Researcher: What surface does this nanobody cover on its target, an archaeal UPF0147 family protein?

The target sequence is: MTMQDQRIQSIIESMQEIANDSTVPRNVKEKLQLIVKVLQNEAEDILLRKDKALSELDEIAEDTNLQAYTRTQIWNMVSVLEMI

The starting nanobody is: EVQLLESGGGEVQPGGSLRLSCAASGFTFSKSILSWYRQAPGKQREWVSTITAGGRKNYAESVKGRFTISRDNAKNTLYLQMSSLRAEDTAVYYCAALVLNSSSPVISVEDFTLYWGQGTLVTVKP

Predicted starting complex, target first:
């Protein structure tokens, strides 16, 4: 498992954890599940998967209904993705 | 030791402009996501804007088109240019940095800590 694969897996685990949090809005949970599928699509180039995930995370990050904790977790994911 | 020090706050008339600065030290500034938050009296702290290490910029809807976030990695300084200021922009503005706390070559989302500055007061006179 490459360093980049380990980074992707860490992001997926965090997204799944947030998706199970009852305090997170449903639209955010649904979008996170979609991003997980994007990141898991090994038929696509990793840089394309990164770009798609970052674009979706930008939309989530601007959501006014996010709790501060959830917004911080979104920025953590972006930080890891940008290192790919 | 991570340090964030905001400056540039003050009083301004409606429609005026201010530029806030946040001087940073004690971490690798160029690799950190940086944000501005604000807190008006009696209200919860509210996210204003974020700039990522890769240069992606995000804004709260209430400030889009009026505020511009930027960073100068050579000076370890985060900026917020505020224009067309309104009474509702009155608040203490906080700099925040998301800092990597791990030396591991495999970096995960749990390796980051959010740090806060002390804040700078912006007052938009009625």
């Amino acid at each position: 498992m490459t360093m980049q694969d380990q980074r992707i897996q860490s992001i997926i685990e965090s997204m799944q954890e947030i998706a199970n949090d009852s305090t997170v809005p449903r639209n955010v949970k649904e979008k996170l599940q979609l991003i997980v599928k994007v990141l898991q699509n090994e038929a696509e180039d990793i840089l394309l998967r990164k770009d798609k995930a970052l674009s979706e995370l930008d939309e989530i990050a601007e959501d006014t209904n996010l709790q501060a904790y959830t917004r911080t977790q979104i920025w953590n994911m972006v930080s890891v993705l940008e290192m790919i | 030791e991570v340090q964030l020090l905001e400056s540039g706050g003050g009083e301004v008339q409606p429609g005026g402009s201010l530029r806030l600065s946040c001087a940073a030290s004690g971490f690798t500034f160029s690799k950190s996501i940086l944000s501005w938050y604000r807190q008006a009296p009696g209200k919860q702290r509210e996210w204003v804007s974020t700039i990522t290490a890769g240069g992606r910029k995000n804004y709260a809807e209430s400030v889009k088109g009026r505020f511009t976030i930027s960073r100068d990695n050579a000076k370890n300084t985060l900026y917020l240019q505020m224009s067309s200021l309104r009474a509702e922009d009155t608040a203490v503005y906080y700099c925040a940095a998301l800092v990597l706390n791990s030396s591991s070559p495999v970096i995960s989302v749990e390796d980051f800590t959010l740090y806060w500055g002390q804040g700078t007061l912006v007052t938009v006179k009625p």

Modeller: It covers a helical face. CDR1, CDR2 and part of the framework gather around target W75 and the acidic D58, E62 and E82, while CDR3 reaches target S10, N76, V80 and M83. Numbering is sequential along each chain, with no antibody scheme. All structures and binding outcomes here are computed predictions, not measurements.

Researcher: In CDR3, V109 touches target I11, S14 and N76, with backbone hydrogen bonds to S10 and N76. Is binding preserved in the V109P mutant?

Modeller: Preserved and improved, the prediction says, so this becomes the working design. Proline gives up the S10 bond, keeps the other contacts, and adds packing against target S10, M77 and V80. Its ring probably fits closely while stiffening the loop.

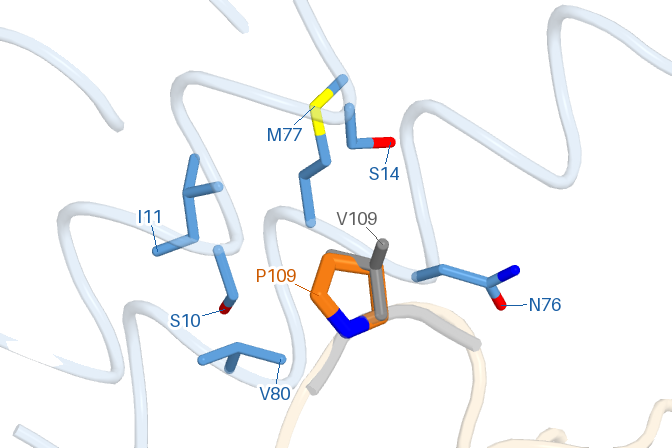
V109P, with the old side chain gray, the new one orange, and target S10, I11, S14, N76, M77 and V80 blue. Dashes in these pictures mark polar contacts in a single prediction; the text counts only contacts that most of the models share.

Researcher: CDR3's F112 rests on target S79, V80 and M83. Does F112T undermine the working design?

Modeller: Yes, predicted binding falls sharply. Threonine hydrogen-bonds to target Q73, the nanobody shifts, and its A53 and G54 lose their backbone bonds to target E82. The large ring seems to anchor the pose.

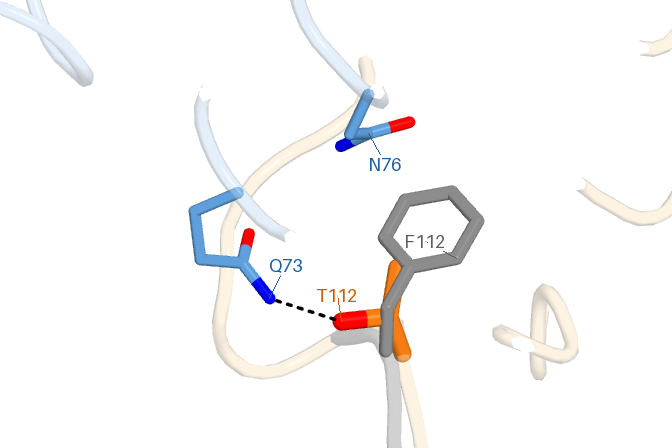
F112T near target Q73 and N76, with the old binder laid onto the new pose.

Researcher: T50 in CDR2 sits against target W75. Does binding get worse or better with T50Y?

Modeller: Much worse, as modelled. Tyrosine still meets W75 and bonds to target D58, but binder T52 and N58 leave W75, and binder Y59 loses its backbone bond to target E62. The substitution may disturb how CDR2 sits.

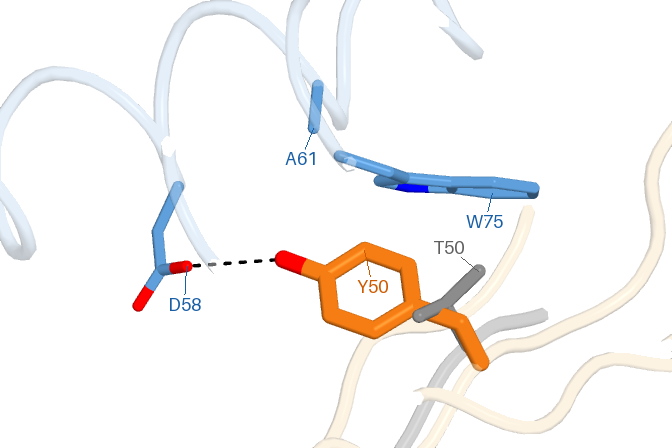
T50Y with target D58, A61 and W75.

Researcher: P109 nestles among target S10, I11, S14, N76, M77 and V80. How would you describe the impact of P109Y?

Modeller: Strongly negative, by prediction. Tyrosine lies against target Y69 and Q73 instead, and CDR2 loses backbone bonds to target E62 and E82. Proline's niche probably cannot hold so large a ring.

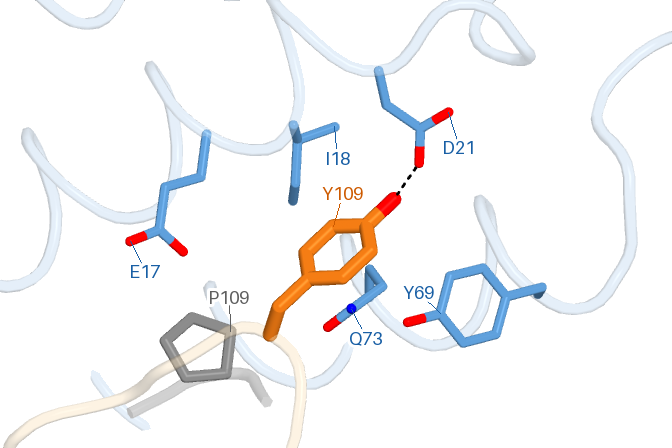
P109Y near target E17, I18, D21, Y69 and Q73, with the old binder laid onto the new pose.

Researcher: I33 in CDR1 contacts target W75, V78 and S79. Does binding survive I33L?

Modeller: It is predicted to improve, and L33 joins P109 in the working design. Leucine retains only the W75 contact, so the contacts don't explain the gain.

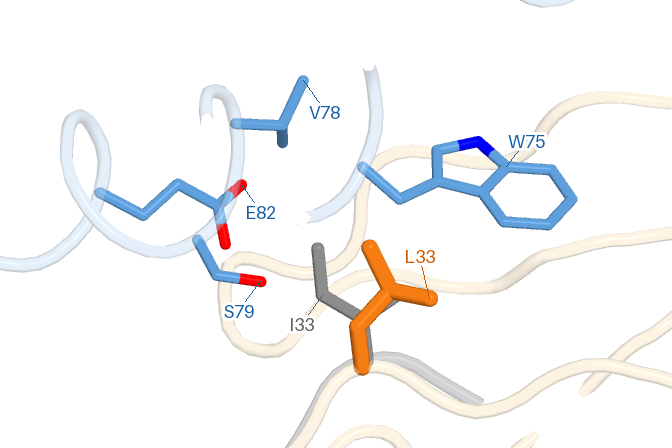
I33L with target W75, V78, S79 and E82.

Researcher: CDR3's S108 just grazes target S10 and V80. Does S108T undercut what already works?

Modeller: No, predicted binding keeps pace, and S108 stays. Threonine's extra methyl group comes with firmer contact at target S10, apparently too small a change to matter.

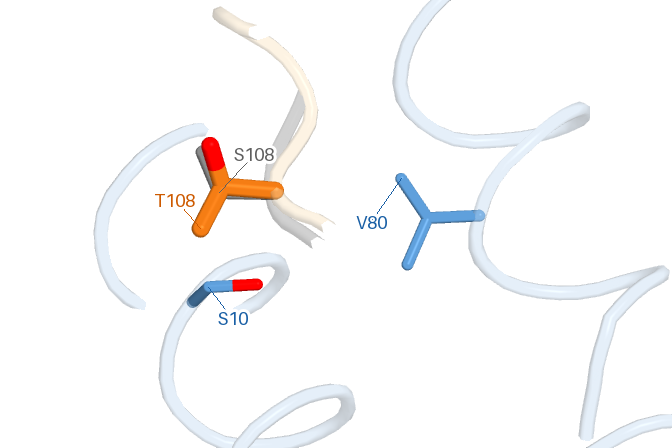
S108T beside target S10 and V80.

Researcher: Is binding worse or better when F112V replaces the ring lying over target S79, V80 and M83?

Modeller: Far worse, in the prediction. Valine only brushes target N76 and V80, and binder I107 trades target M83 for V80. Being hydrophobic seems insufficient without the ring's reach.

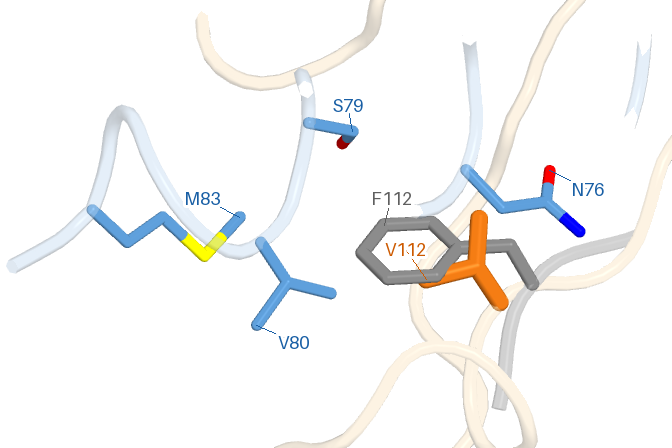
F112V with target N76, S79, V80 and M83.

Researcher: T52 in CDR2 touches target V78 and hydrogen-bonds to E82. What is the impact of T52Y?

Modeller: Negative, as computed. Tyrosine contacts target W75 and V78, but the E82 bond disappears, along with those from the binder's A53 and G54 backbone. A small hydroxyl side chain probably holds this turn against the carboxylate better.

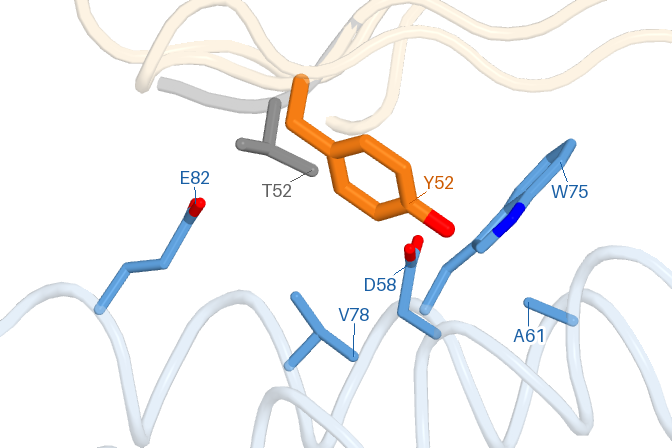
T52Y among target D58, A61, W75, V78 and E82.

Researcher: CDR2's R56 lies on target L54 and forms a salt bridge with D58, while binder S108 skims target S10 and V80. Is binding preserved with R56G/S108G?

Modeller: No, it is predicted to weaken. G56 has no lasting contact, G108 still only skims, and binder P105 loses a backbone bond to target R7. Binder N58 picks up a bond to D58. The missing salt bridge or the flexibility of glycine could be responsible, but neither substitution is isolated.

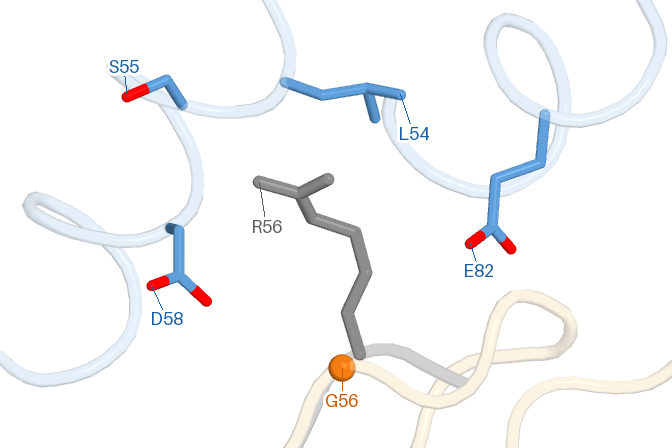
R56G with target L54, S55, D58 and E82.

Researcher: In CDR3, P105 touches target M3 and bonds through its backbone to R7, and F112 covers target S79, V80 and M83. Does P105L/F112W undermine binding?

Modeller: No, the mutant holds level in the prediction, though it isn't carried forward. Leucine keeps the R7 bond without touching M3, and tryptophan covers phenylalanine's patch plus target N76. Another large aromatic appears acceptable, at least in this pairing.

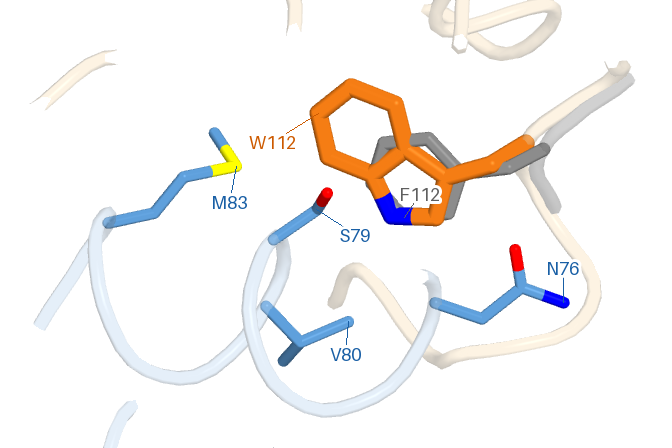
F112W with target N76, S79, V80 and M83.

Researcher: Returning to T50, against target W75, is binding worse or better with T50L?

Modeller: It is expected to be much worse. Leucine still touches W75, but binder Y59 loses its bond to target E62, and binder P109 leaves target I11 and S14. A poor local fit may spread across the interface.

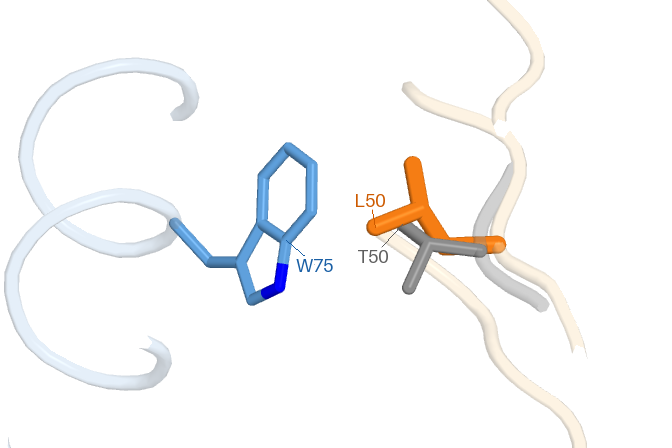
T50L beside target W75.

Researcher: And what is the effect of T50V at that same W75 contact?

Modeller: Strongly negative, as modelled. The W75 contact remains, but binder N58 and Y59 lose their bonds to target E62. Valine is nearly threonine's shape, so bulk alone cannot explain this position. Threonine's precisely placed hydroxyl may support CDR2, although it shows no bond to the target.

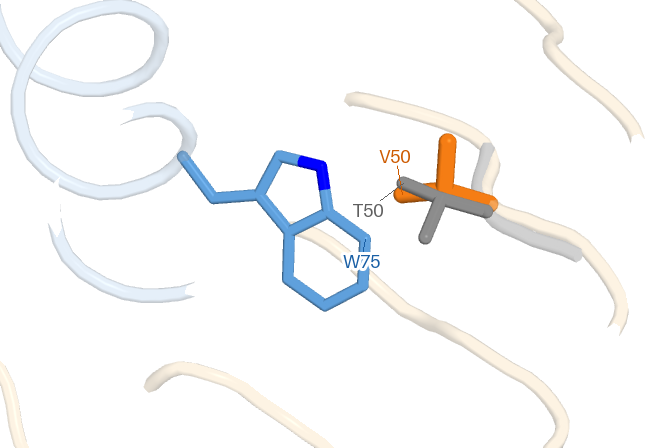
T50V beside target W75.

Researcher: F112 covers target S79, V80 and M83, while L114, also in CDR3, hardly reaches target T72. Does binding hold up with F112L/L114R?

Modeller: No, predicted binding is reduced. L112 touches target N76 and V80, and R114 meets T72 and hydrogen-bonds to N76. Binder P109 loses its own N76 bond and its hold on target S10 and S14. Either losing the ring or competing for N76 could account for it.

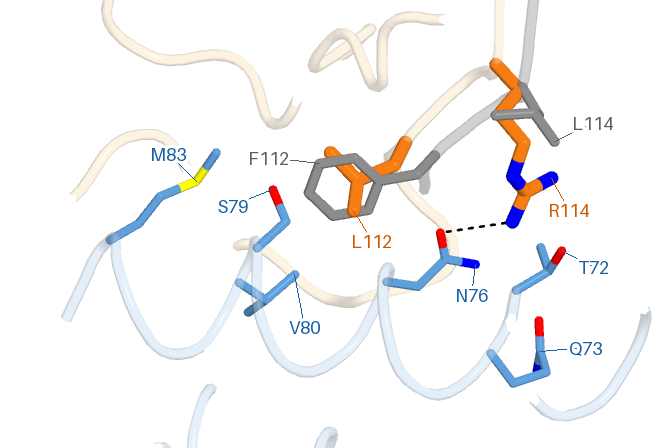
F112L/L114R with target T72, Q73, N76, S79, V80 and M83.

Researcher: L33 touches target W75, and CDR3's V106 touches target Q6. Does L33N/V106H undermine the working design?

Modeller: Yes, severely, by prediction. The mutant cannot be placed reliably on the target, so there are no contacts to interpret. A polar amide may suit W75 poorly, but H106 could contribute too.

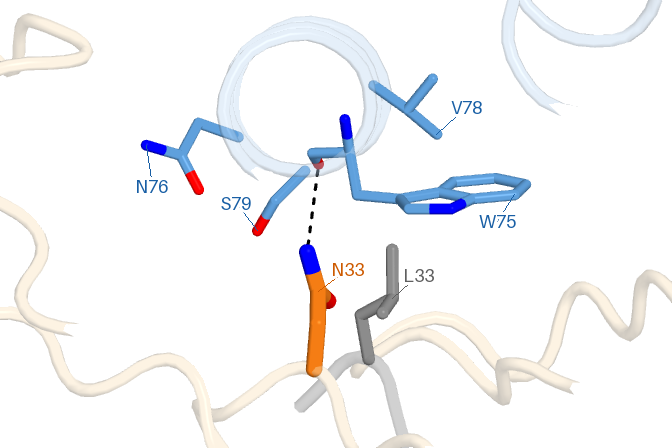
L33N with target W75, N76, V78 and S79.

Researcher: R56 engages target L54 and D58, and F112 engages target S79, V80 and M83. Is R56V/F112S worse or better?

Modeller: Predicted binding is far worse, with no trustworthy arrangement of the complex. The pair removes both a charge and a ring. The other small replacements at 112 suggest that losing the ring could be enough.

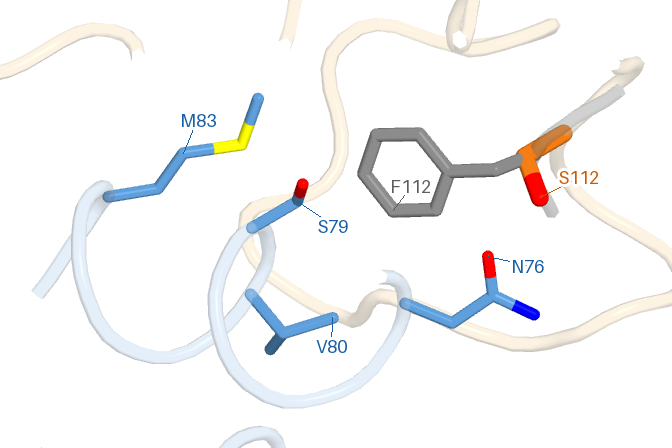
F112S near target N76, S79, V80 and M83, with the mutant laid onto the earlier design's pose.

Researcher: With L33 on target W75 and V106 on target Q6, how would you describe L33H/V106A?

Modeller: Very damaging to predicted binding, and the nanobody's placement is uncertain. This again fits a preference for a hydrophobic residue at 33, though the accompanying substitution prevents a firm assignment.

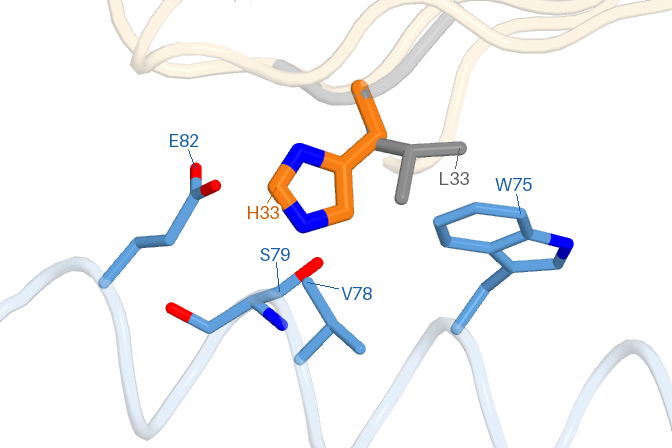
L33H with target W75, V78, S79 and E82.

Researcher: CDR3's L98 lies against target W75 and N76, and V106 against target Q6. Is binding preserved with L98Y/V106E?

Modeller: Preserved and improved, as computed, so both enter the working design. Y98 spans target T72 and W75, while E106 stays on Q6. Binder L33, Y37 and W47 gain target V78, R71 and A61 respectively, though P109 lets go of target I11. Tyrosine's broad ring may seat the nanobody better around W75, but the credit belongs to the pair.

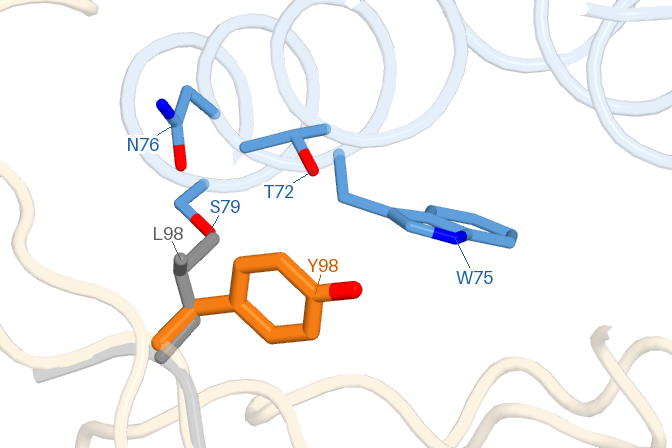
L98Y with target T72, W75, N76 and S79.

Researcher: T50 meets target W75, while CDR3's I107 touches target M83 and makes backbone bonds to Q6 and S10. Does T50W/I107S undercut binding?

Modeller: Yes, the predicted loss is large, and no dependable pose emerges. That agrees with the other replacements of T50, although serine also removes a hydrophobic partner for M83.

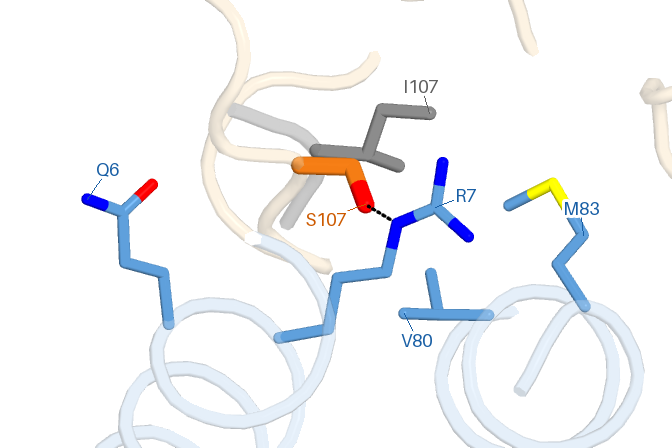
I107S with target Q6, R7, V80 and M83.

Researcher: G54 in CDR2 bonds through its backbone to target E82. Is binding worse or better with G54F?

Modeller: Most likely neither, going by the prediction, so G54 stays. Phenylalanine keeps the bond and leans on E82, which gains a salt bridge from binder R56. Binder A53 and Y59 lose their bonds to target E82 and E62, so gains and losses may cancel.

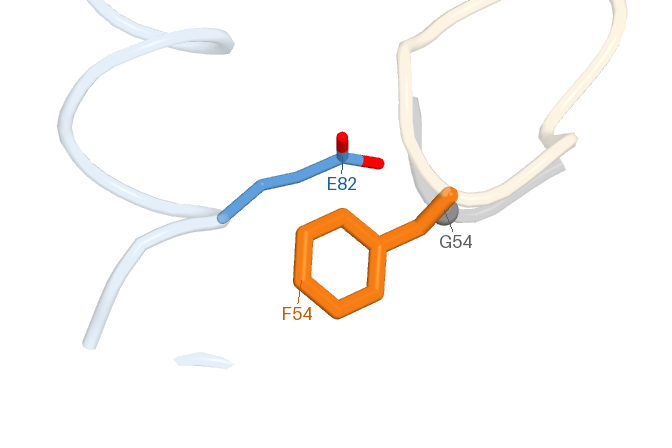
G54F beside target E82.

Researcher: Which design comes out best overall?

Modeller: The one carrying I33L/L98Y/V106E/V109P. It is predicted to bind far better than the start, and its interface is modelled with confidence.

Its sequence is: EVQLLESGGGEVQPGGSLRLSCAASGFTFSKSLLSWYRQAPGKQREWVSTITAGGRKNYAESVKGRFTISRDNAKNTLYLQMSSLRAEDTAVYYCAAYVLNSSSPEISPEDFTLYWGQGTLVTVKP

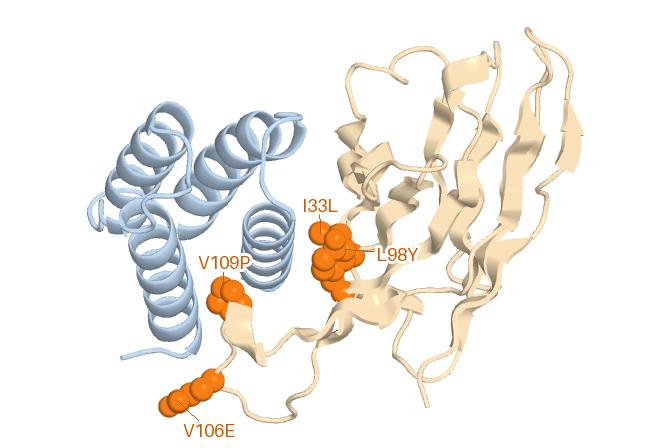
The final complex, with the target pale blue, the binder pale orange, and side chains that differ from the start as orange spheres.

Researcher: So what does this target want from a binder?

Modeller: The predictions favor surrounding target W75 with binder L33, W47, T50 and Y98, the last supported only together with E106. In CDR3, they favor a compact proline at 109 against target S10, S14, N76, M77 and V80, and a large aromatic at 112 over target S79, V80 and M83.

The target's acidic residues are best met by polar or positive partners: binder T52 and the following backbone for E82, R56 and N58 for D58, and N58, the Y59 backbone and K64 for E62. Binder positions 54 and 108 tolerate phenylalanine and threonine respectively, without gain.

The predictions argue against replacing T50, even with valine, shrinking F112, or putting a bulky tyrosine at 52 or 109. With less certainty, because those substitutions come in pairs, they also discourage a polar residue at 33 and giving up R56.